Our target is a DapH/DapD/GlmU-related protein from Micromonospora, and the sequence we use may be just one domain of it. The site lies near its amino terminus, where short stretches of strand and loop offer exposed backbone, small hydrophobic side chains, histidines and acidic residues.

Here is the target: MTDVHWASHDGAQIAASADVDERATIRPGTRVWHLAQVREHASAGRNCVIGRGAYVGPGVRLGDNVKLQNHALVYEPAELADGSSSGRPRCSRTTSTRARSPRRGG

And here is our starting binder, a nanobody: EVQLLESGGGLVQPGGSLRLSCAASGRTDIVKSIGWFRQAPGKGREFVATIRWRLAITYYGDSVKGRFTISRDNSKNTAYLQMNSLRAEDTAVYYCAAGSFGTRVLLRESEYDYWGQGTQVTVSS

This is the structural model for those sequences.
């Protein structure tokens, strides 16, 4: 495994292997780790961590200081409030959450 | 369908600066990223820097990080490589390349579809 090769985006750091759609919004201080994917119209606030291999679906909204664990899967129409620590897998993987309550859209 | 024209190369003293330009023409709406590569005599082609066009996400090779800055000007369909603190080992032909596909930050060399013809940069006393 090689060291992380960081690209720069407006105060955020994005791993060179990550896949970030041109219409996504990534705010300063956020780190997007190896092989993570951020889909169209998704947004991440300041100082988030989008873990290795995590998936942020189209239009998903992450507040500030959100931490997604490695391989977390966050599908639309999710909204995760500031300080959330989550990324519930949609398949079968259990993740723990120790953040403020996320907002639910439906 | 995209043509790339490099300019700005030349002879410069060690410690000096140069600014390279890569002007895109043709179907420029399909350009998703611009990369700079260089090839010194007797060596293989080396990645230098890349910029994702819309978001201006930038990434640099280890040998130039901190000394080179890539940028772009949408109104002119032109990418720039500002080269500061130049060293003899930066001597090379510099090529710009454009990728028209994908959303990954760093593309493999083979994923750049369009290439310029190169501009010579020589760093010598």
């Amino acid at each position: 495994m090689t060291d992380v090769h960081w690209a720069s985006h407006d105060g955020a750091q994005i791993a060179a292997s990550a896949d970030v759609d041109e219409r996504a919004t990534i705010r300063p201080g956020t780190r997007v780790w190896h092989l993570a994917q951020v889909r169209e119209h998704a947004s991440a606030g300041r100082n988030c961590v989008i873990g290795r291999g995590a998936y942020v679906g189209p239009g998903v909204r992450l507040g500030d200081n959100v931490k997604l664990q490695n391989h977390a899967l966050v599908y639309e129409p999710a909204e995760l409030a500031d300080g959330s620590s989550s990324g519930r897998p949609r398949c079968s993987r259990t993740t723990s959450t120790r953040a403020r309550s996320p907002r639910r859209g439906g | 369908e995209v043509q790339l024209l490099e300019s700005g190369g030349g002879l410069v003293q060690p410690g000096g600066s140069l600014r390279l330009s890569c002007a895109a023409s043709g179907r420029t709406d399909i350009v998703k990223s611009i990369g700079w590569f260089r090839q010194a005599p007797g060596k293989g082609r080396e990645f230098v820097a890349t910029i994702r066009w819309r978001l201006a996400i930038t990434y640099y090779g280890d040998s130039v990080k901190g000394r080179f800055t890539i940028s772009r000007d949408n109104s002119k369909n032109t990418a720039y490589l500002q080269m500061n603190s130049l060293r003899a080992e930066d001597t090379a032909v510099y090529y710009c390349a454009a990728g028209s596909f994908g959303t990954r930050v760093l593309l493999r060399e083979s994923e750049y579809d369009y290439w310029g013809q190169g501009t010579q940069v020589t760093v010598s006393s």

Numbering runs sequentially along each chain, without any antibody scheme. Every structure and outcome you will meet is a computational prediction, and none comes from an assay. The nanobody begins with CDR2 against the target's His5 to His9, CDR3 along its Ala16 to Asp21, and Lys32 of CDR1 in a salt bridge with its Glu22. We compare each substitution with the best design so far, which I call the reference.

We begin with arginine 54 to asparagine, in CDR2, and it seems from the prediction that this is unfavorable to binding. The arginine rests against the target's Glu22, while the variant cannot be placed on the target reliably. Asparagine may offer too little reach or surface to cover that glutamate. We keep the starting design.

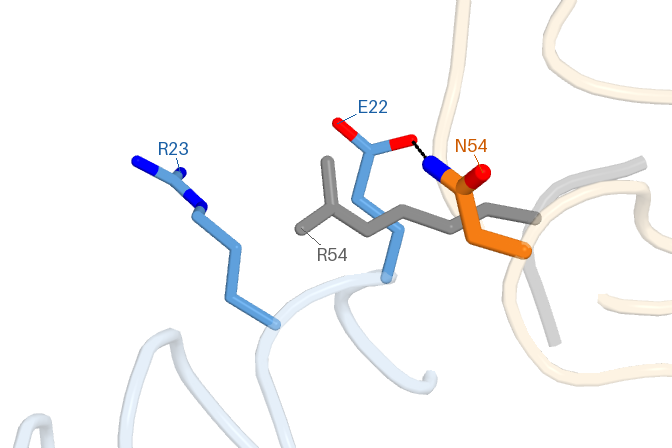
Arginine 54 to asparagine beside the target's Glu22 and Arg23, with the old side chain gray, the new one orange and target residues blue. Here and below, any dashes link polar atoms that lie close in one sampled model; the description keeps to bonds found in a majority of the models.

Once we change tyrosine 59 to valine, also in CDR2, the binder is expected to grip the target far more loosely than the reference does. The tyrosine hydrogen-bonds to the target's His5 and lies across His5, Trp6, Ala7 and Ala16. With valine, no dependable binding arrangement emerges, presumably because a short side chain without a hydroxyl can do neither job.

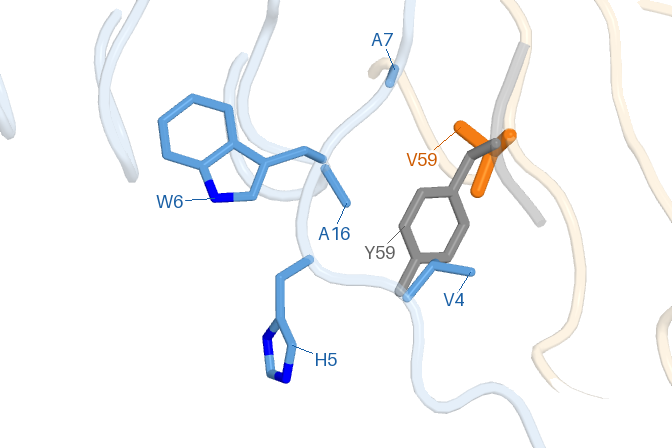
Tyrosine 59 to valine, with the target's Val4, His5, Trp6, Ala7 and Ala16.

With valine 105 to tyrosine in place in CDR3, predicted binding falls sharply. The valine touches the target's Ala16 and pairs its backbone with that of Ala18, whereas the variant's position is uncertain. Backbone pairing holds the chains close together, so I suspect there is no room for a large ring.

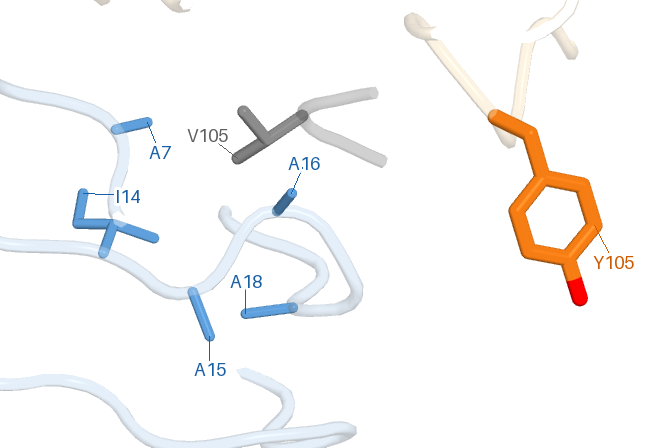
Valine 105 to tyrosine, laid onto the earlier pose, near the target's Ala7, Ile14, Ala15, Ala16 and Ala18.

Back in CDR2, the consequence of leucine 55 to glutamine is weakened binding in the model. The leucine leans on the target's His9 and Glu22, and its backbone hydrogen-bonds to His9. The glutamine variant finds no convincing fit. Although these neighbors are polar, a histidine ring and the stem of a glutamate may be better matched by a hydrocarbon side chain.

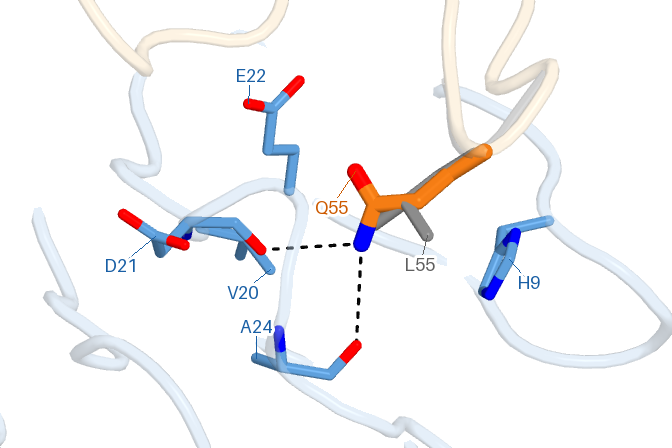
Leucine 55 to glutamine among the target's His9, Val20, Asp21, Glu22 and Ala24.

Consider arginine 104 to proline, in CDR3. Relative to the reference, the predicted affinity is greatly lowered. The arginine only grazes the target from Ala16 to Asp19, yet with proline we get no trustworthy complex. Both neighboring binder residues pair with the target's backbone, and proline's rigid ring could distort that stretch, though the lost charge may matter too.

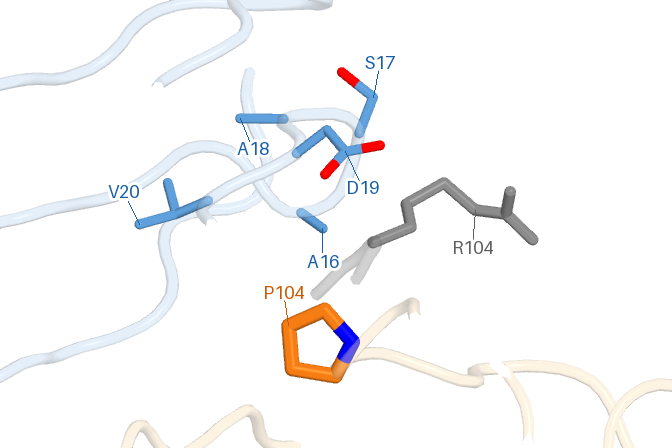
Arginine 104 to proline, laid onto the earlier pose, along the target's Ala16 to Val20.

It seems that leucine 55 to isoleucine, placed in the reference, is favorable to predicted binding. Isoleucine keeps the contacts with the target's His9 and Glu22, while the backbone hydrogen bond to His9 passes to the binder's Ala56. The binder's Arg52 also gains a hydrogen bond to the backbone of the target's Val20, and its Arg54 forms a salt bridge with Glu22. Perhaps the different branching seats CDR2 better while staying hydrophobic. This becomes our reference.

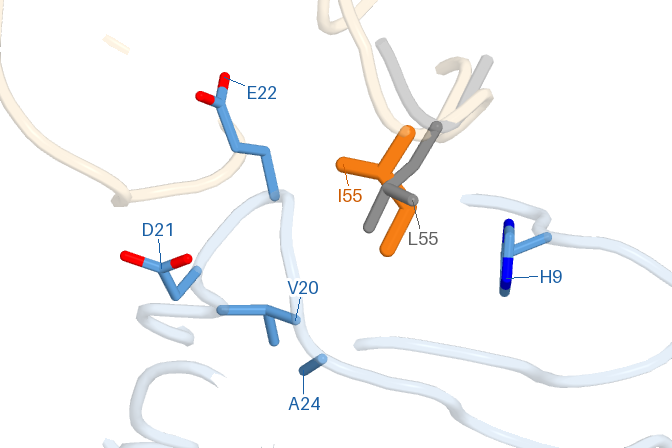
Leucine 55 to isoleucine among the target's His9, Val20, Asp21, Glu22 and Ala24.

Once we change threonine 103 to asparagine, in CDR3, the binder is predicted to grip the target more tightly than the reference does. Both residues pair with the backbone of the target's Val20 and touch Asp21. Asparagine gives up threonine's hydrogen bond to Asp19 but adds close contact with Val20, so a snugger fit may outweigh the lost bond. We carry it forward.

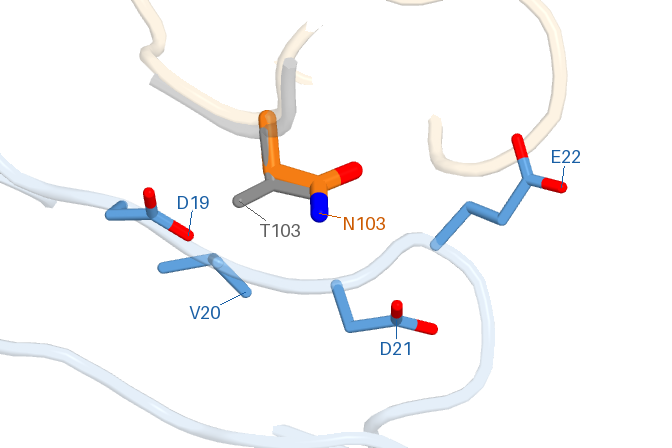
Threonine 103 to asparagine, with the target's Asp19, Val20, Asp21 and Glu22.

With leucine 107 to glutamate in place, further along CDR3, computed binding falls steeply. The leucine has no persistent contact with the target in this reference, and the variant has no well-defined placement, so contacts do not explain the loss. Leucine might support the loop, or a negative charge might be unwelcome near this acidic site.

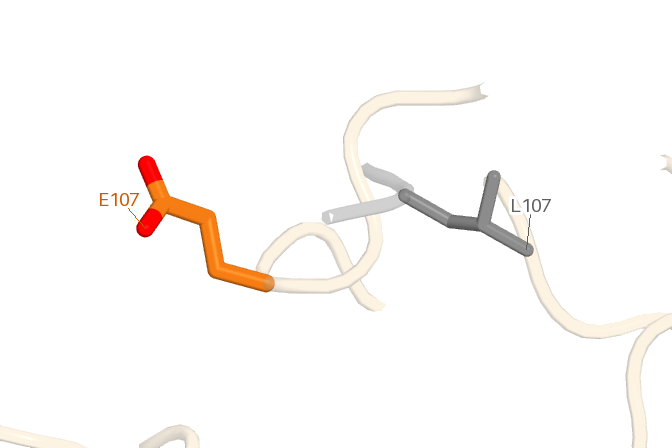
Leucine 107 to glutamate, laid onto the earlier pose, with no target residue close enough to draw.

For tryptophan 53 to leucine, in CDR2, the predicted consequence is preserved binding. Neither side chain stays in touch with the target, which suggests the large ring is dispensable. The binder's Ile55 picks up a backbone hydrogen bond to the target's His9, without any clear benefit, and the tryptophan stays.

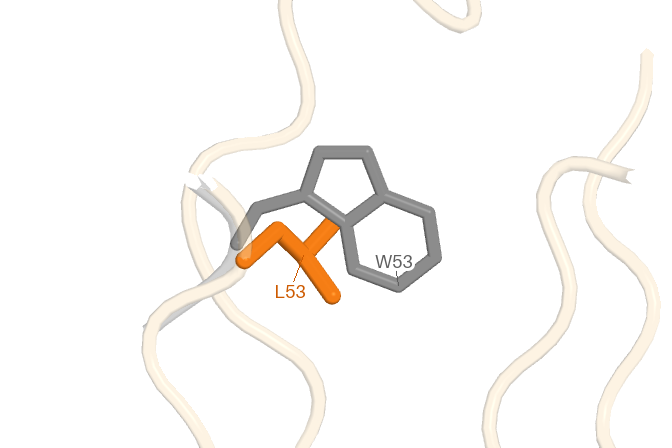
Tryptophan 53 to leucine, with no target residue close enough to draw.

Now consider isoleucine 57 to valine, also in CDR2. The modelled affinity is lowered far below that of the reference. Isoleucine reaches the target's His9, Ile14 and Val20, and valine keeps His9 and Ile14 but misses Val20. The binder's Ala56 also loses its hydrogen bond to His9, although its Val105 gains contact with the target's Ala7. Removing a single carbon apparently leaves this hydrophobic patch underfilled and unsettles the loop.

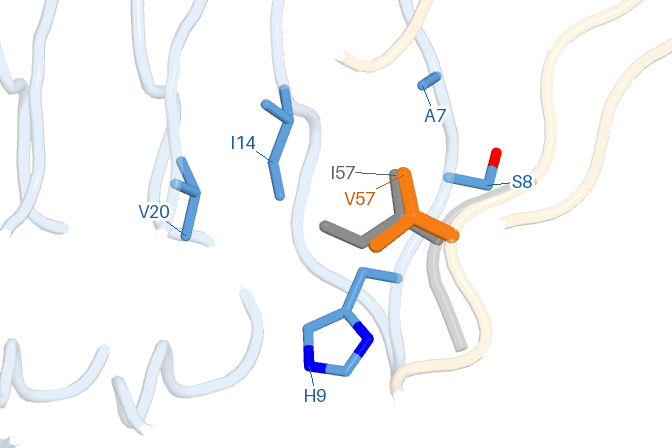
Isoleucine 57 to valine, with the target's Ala7, Ser8, His9, Ile14 and Val20.

Over in CDR1, it seems that threonine 28 to alanine is inconsequential for predicted binding. Neither residue makes lasting contact with the target, so the hydroxyl probably has little to contribute. The reference is unchanged.

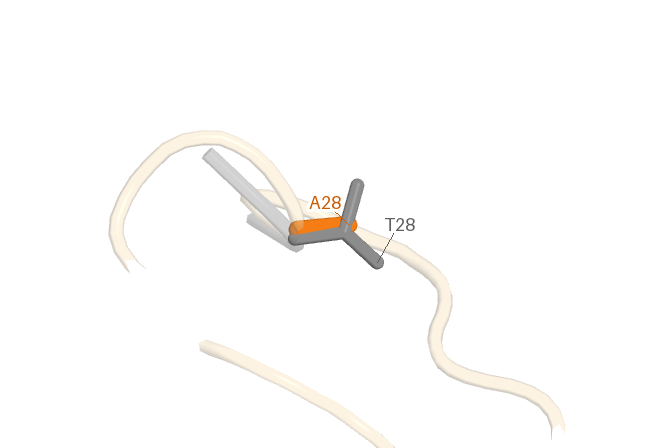
Threonine 28 to alanine, with no target residue near enough to show.

Once we change arginine 52 to histidine, in CDR2, the binder is expected to hold the target much more loosely than the reference does. The arginine hydrogen-bonds to the backbone of the target's Val20, and the variant settles into no credible arrangement. Histidine is shorter and mostly neutral, so it probably neither reaches that backbone nor complements the acidic residues nearby.

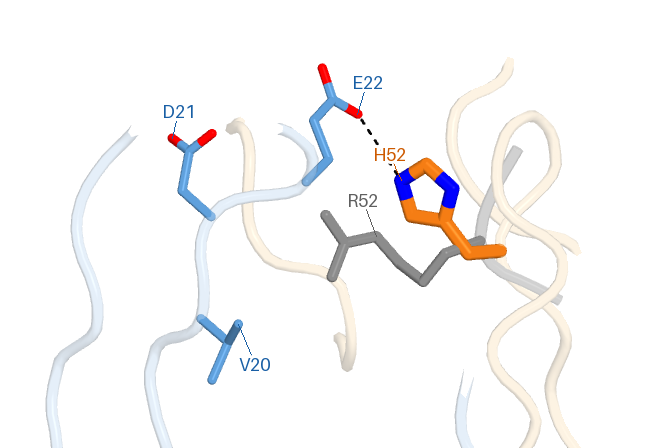
Arginine 52 to histidine, with the target's Val20, Asp21 and Glu22.

With tyrosine 59 to aspartate in place, predicted binding falls a long way. Aspartate still hydrogen-bonds to the target's His5 and touches His5 and Ala7, but it loses the tyrosine's contacts with Trp6 and Ala16. Taken with the valine trial, this suggests that the broad ring matters, and that a hydrogen bond alone cannot replace it.

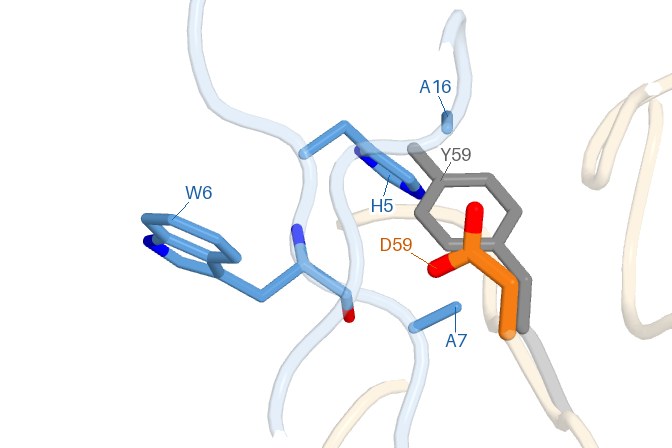
Tyrosine 59 to aspartate, with the target's His5, Trp6, Ala7 and Ala16.

The consequence of leucine 106 to proline, in CDR3, is strengthened binding in the prediction. Leucine touches the target's Ala16 and pairs with its backbone, while proline has no sustained contact at all. Around it, the binder's Asn103 gains a hydrogen bond to the target's Asp19, and its Arg104 settles against Ser17, hydrogen-bonding to the backbone there. In exchange, the binder's Ile57, Tyr59 and Val105 give up, respectively, contact with the target's Val20, contact with Ala16 and backbone pairing with Ala18. My inference is that proline holds the loop in a shape that suits its neighbors. We adopt it as the reference.

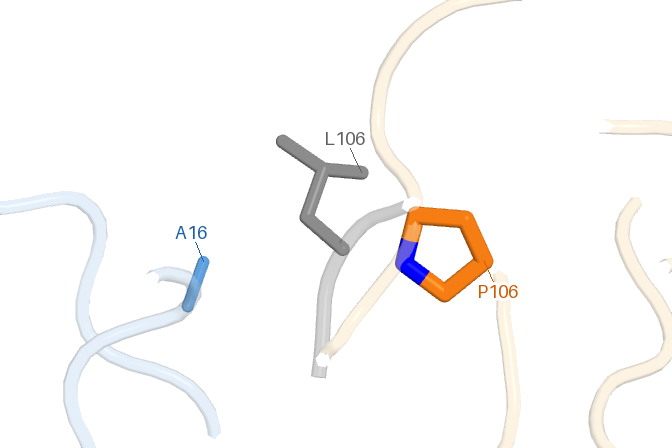
Leucine 106 to proline beside the target's Ala16.

Consider leucine 107 to glutamate again, now next to that proline. Relative to the reference, the computed affinity is greatly lowered. This time the leucine lies against the target's His5 and Ala16, and glutamate maintains neither contact. That may contribute, but the substitution also fares badly when leucine has no such contacts, so charge or loop shape probably plays a part.

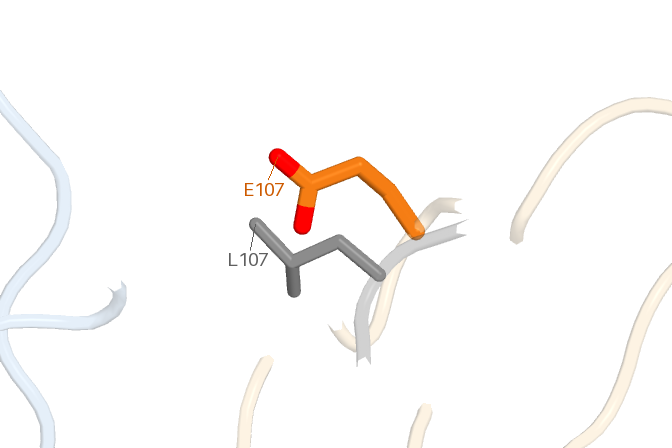
Leucine 107 to glutamate, with the old binder laid onto the new pose and no target residue close enough to draw.

It seems that arginine 54 to histidine makes little difference to predicted binding. In this reference the arginine simply rests on the target's Glu22, without a salt bridge, and histidine does likewise. Covering the glutamate may therefore matter more than charge, with a ring supplying surface that asparagine lacks, though we tried asparagine in an earlier design. We keep the arginine.

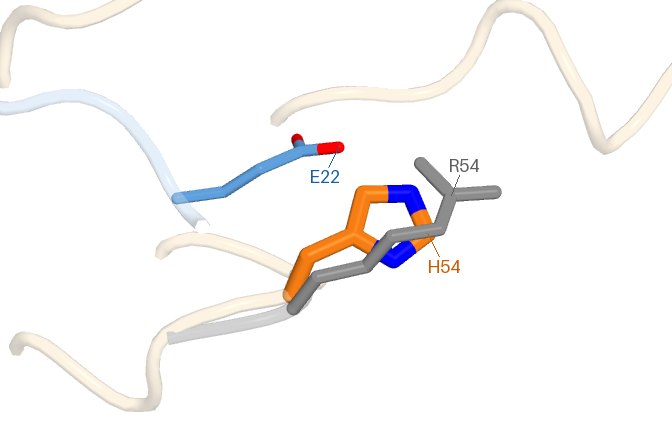
Arginine 54 to histidine beside the target's Glu22.

Our best design overall combines leucine 55 to isoleucine, threonine 103 to asparagine and leucine 106 to proline. It is predicted to bind far better than the starting nanobody, and its interface is modelled with confidence.

Here is its sequence: EVQLLESGGGLVQPGGSLRLSCAASGRTDIVKSIGWFRQAPGKGREFVATIRWRIAITYYGDSVKGRFTISRDNSKNTAYLQMNSLRAEDTAVYYCAAGSFGNRVPLRESEYDYWGQGTQVTVSS

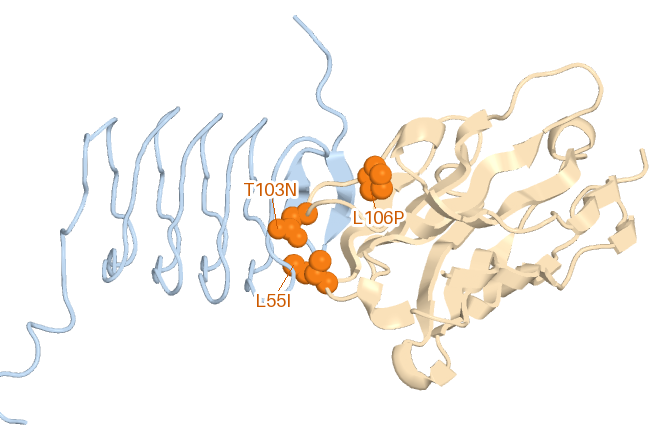
The whole final complex, with the target pale blue, the binder pale orange and the side chains that differ from the start as orange spheres.

So what does this target want? In CDR2, the predictions favor a broad aromatic side chain at 59 over the target's His5 to Ala7, and isoleucines at 55 and 57 against its His9, with 57 also covering Ile14. They favor a long hydrogen-bond donor, arginine, at 52 for the backbone of the target's Val20, and arginine or histidine at 54 against Glu22. The binder's Lys32 keeps its salt bridge to Glu22 and its Thr58 pairs with the backbone of the target's Ser8, though we have varied neither.

In CDR3, they favor asparagine at 103 for the target's Asp19 and Val20, arginine at 104 along Ser17, and a compact valine at 105, which now pairs with the backbone of Ala16. Proline is preferred at 106, followed by a hydrophobic leucine at 107. The binder's positions 28 and 53 tolerate the changes we try. What the predictions tell us to avoid is shortening 52, 57 or 59, a polar amide at 54 or 55, proline at 104, a bulky ring at 105 and a negative charge at 107.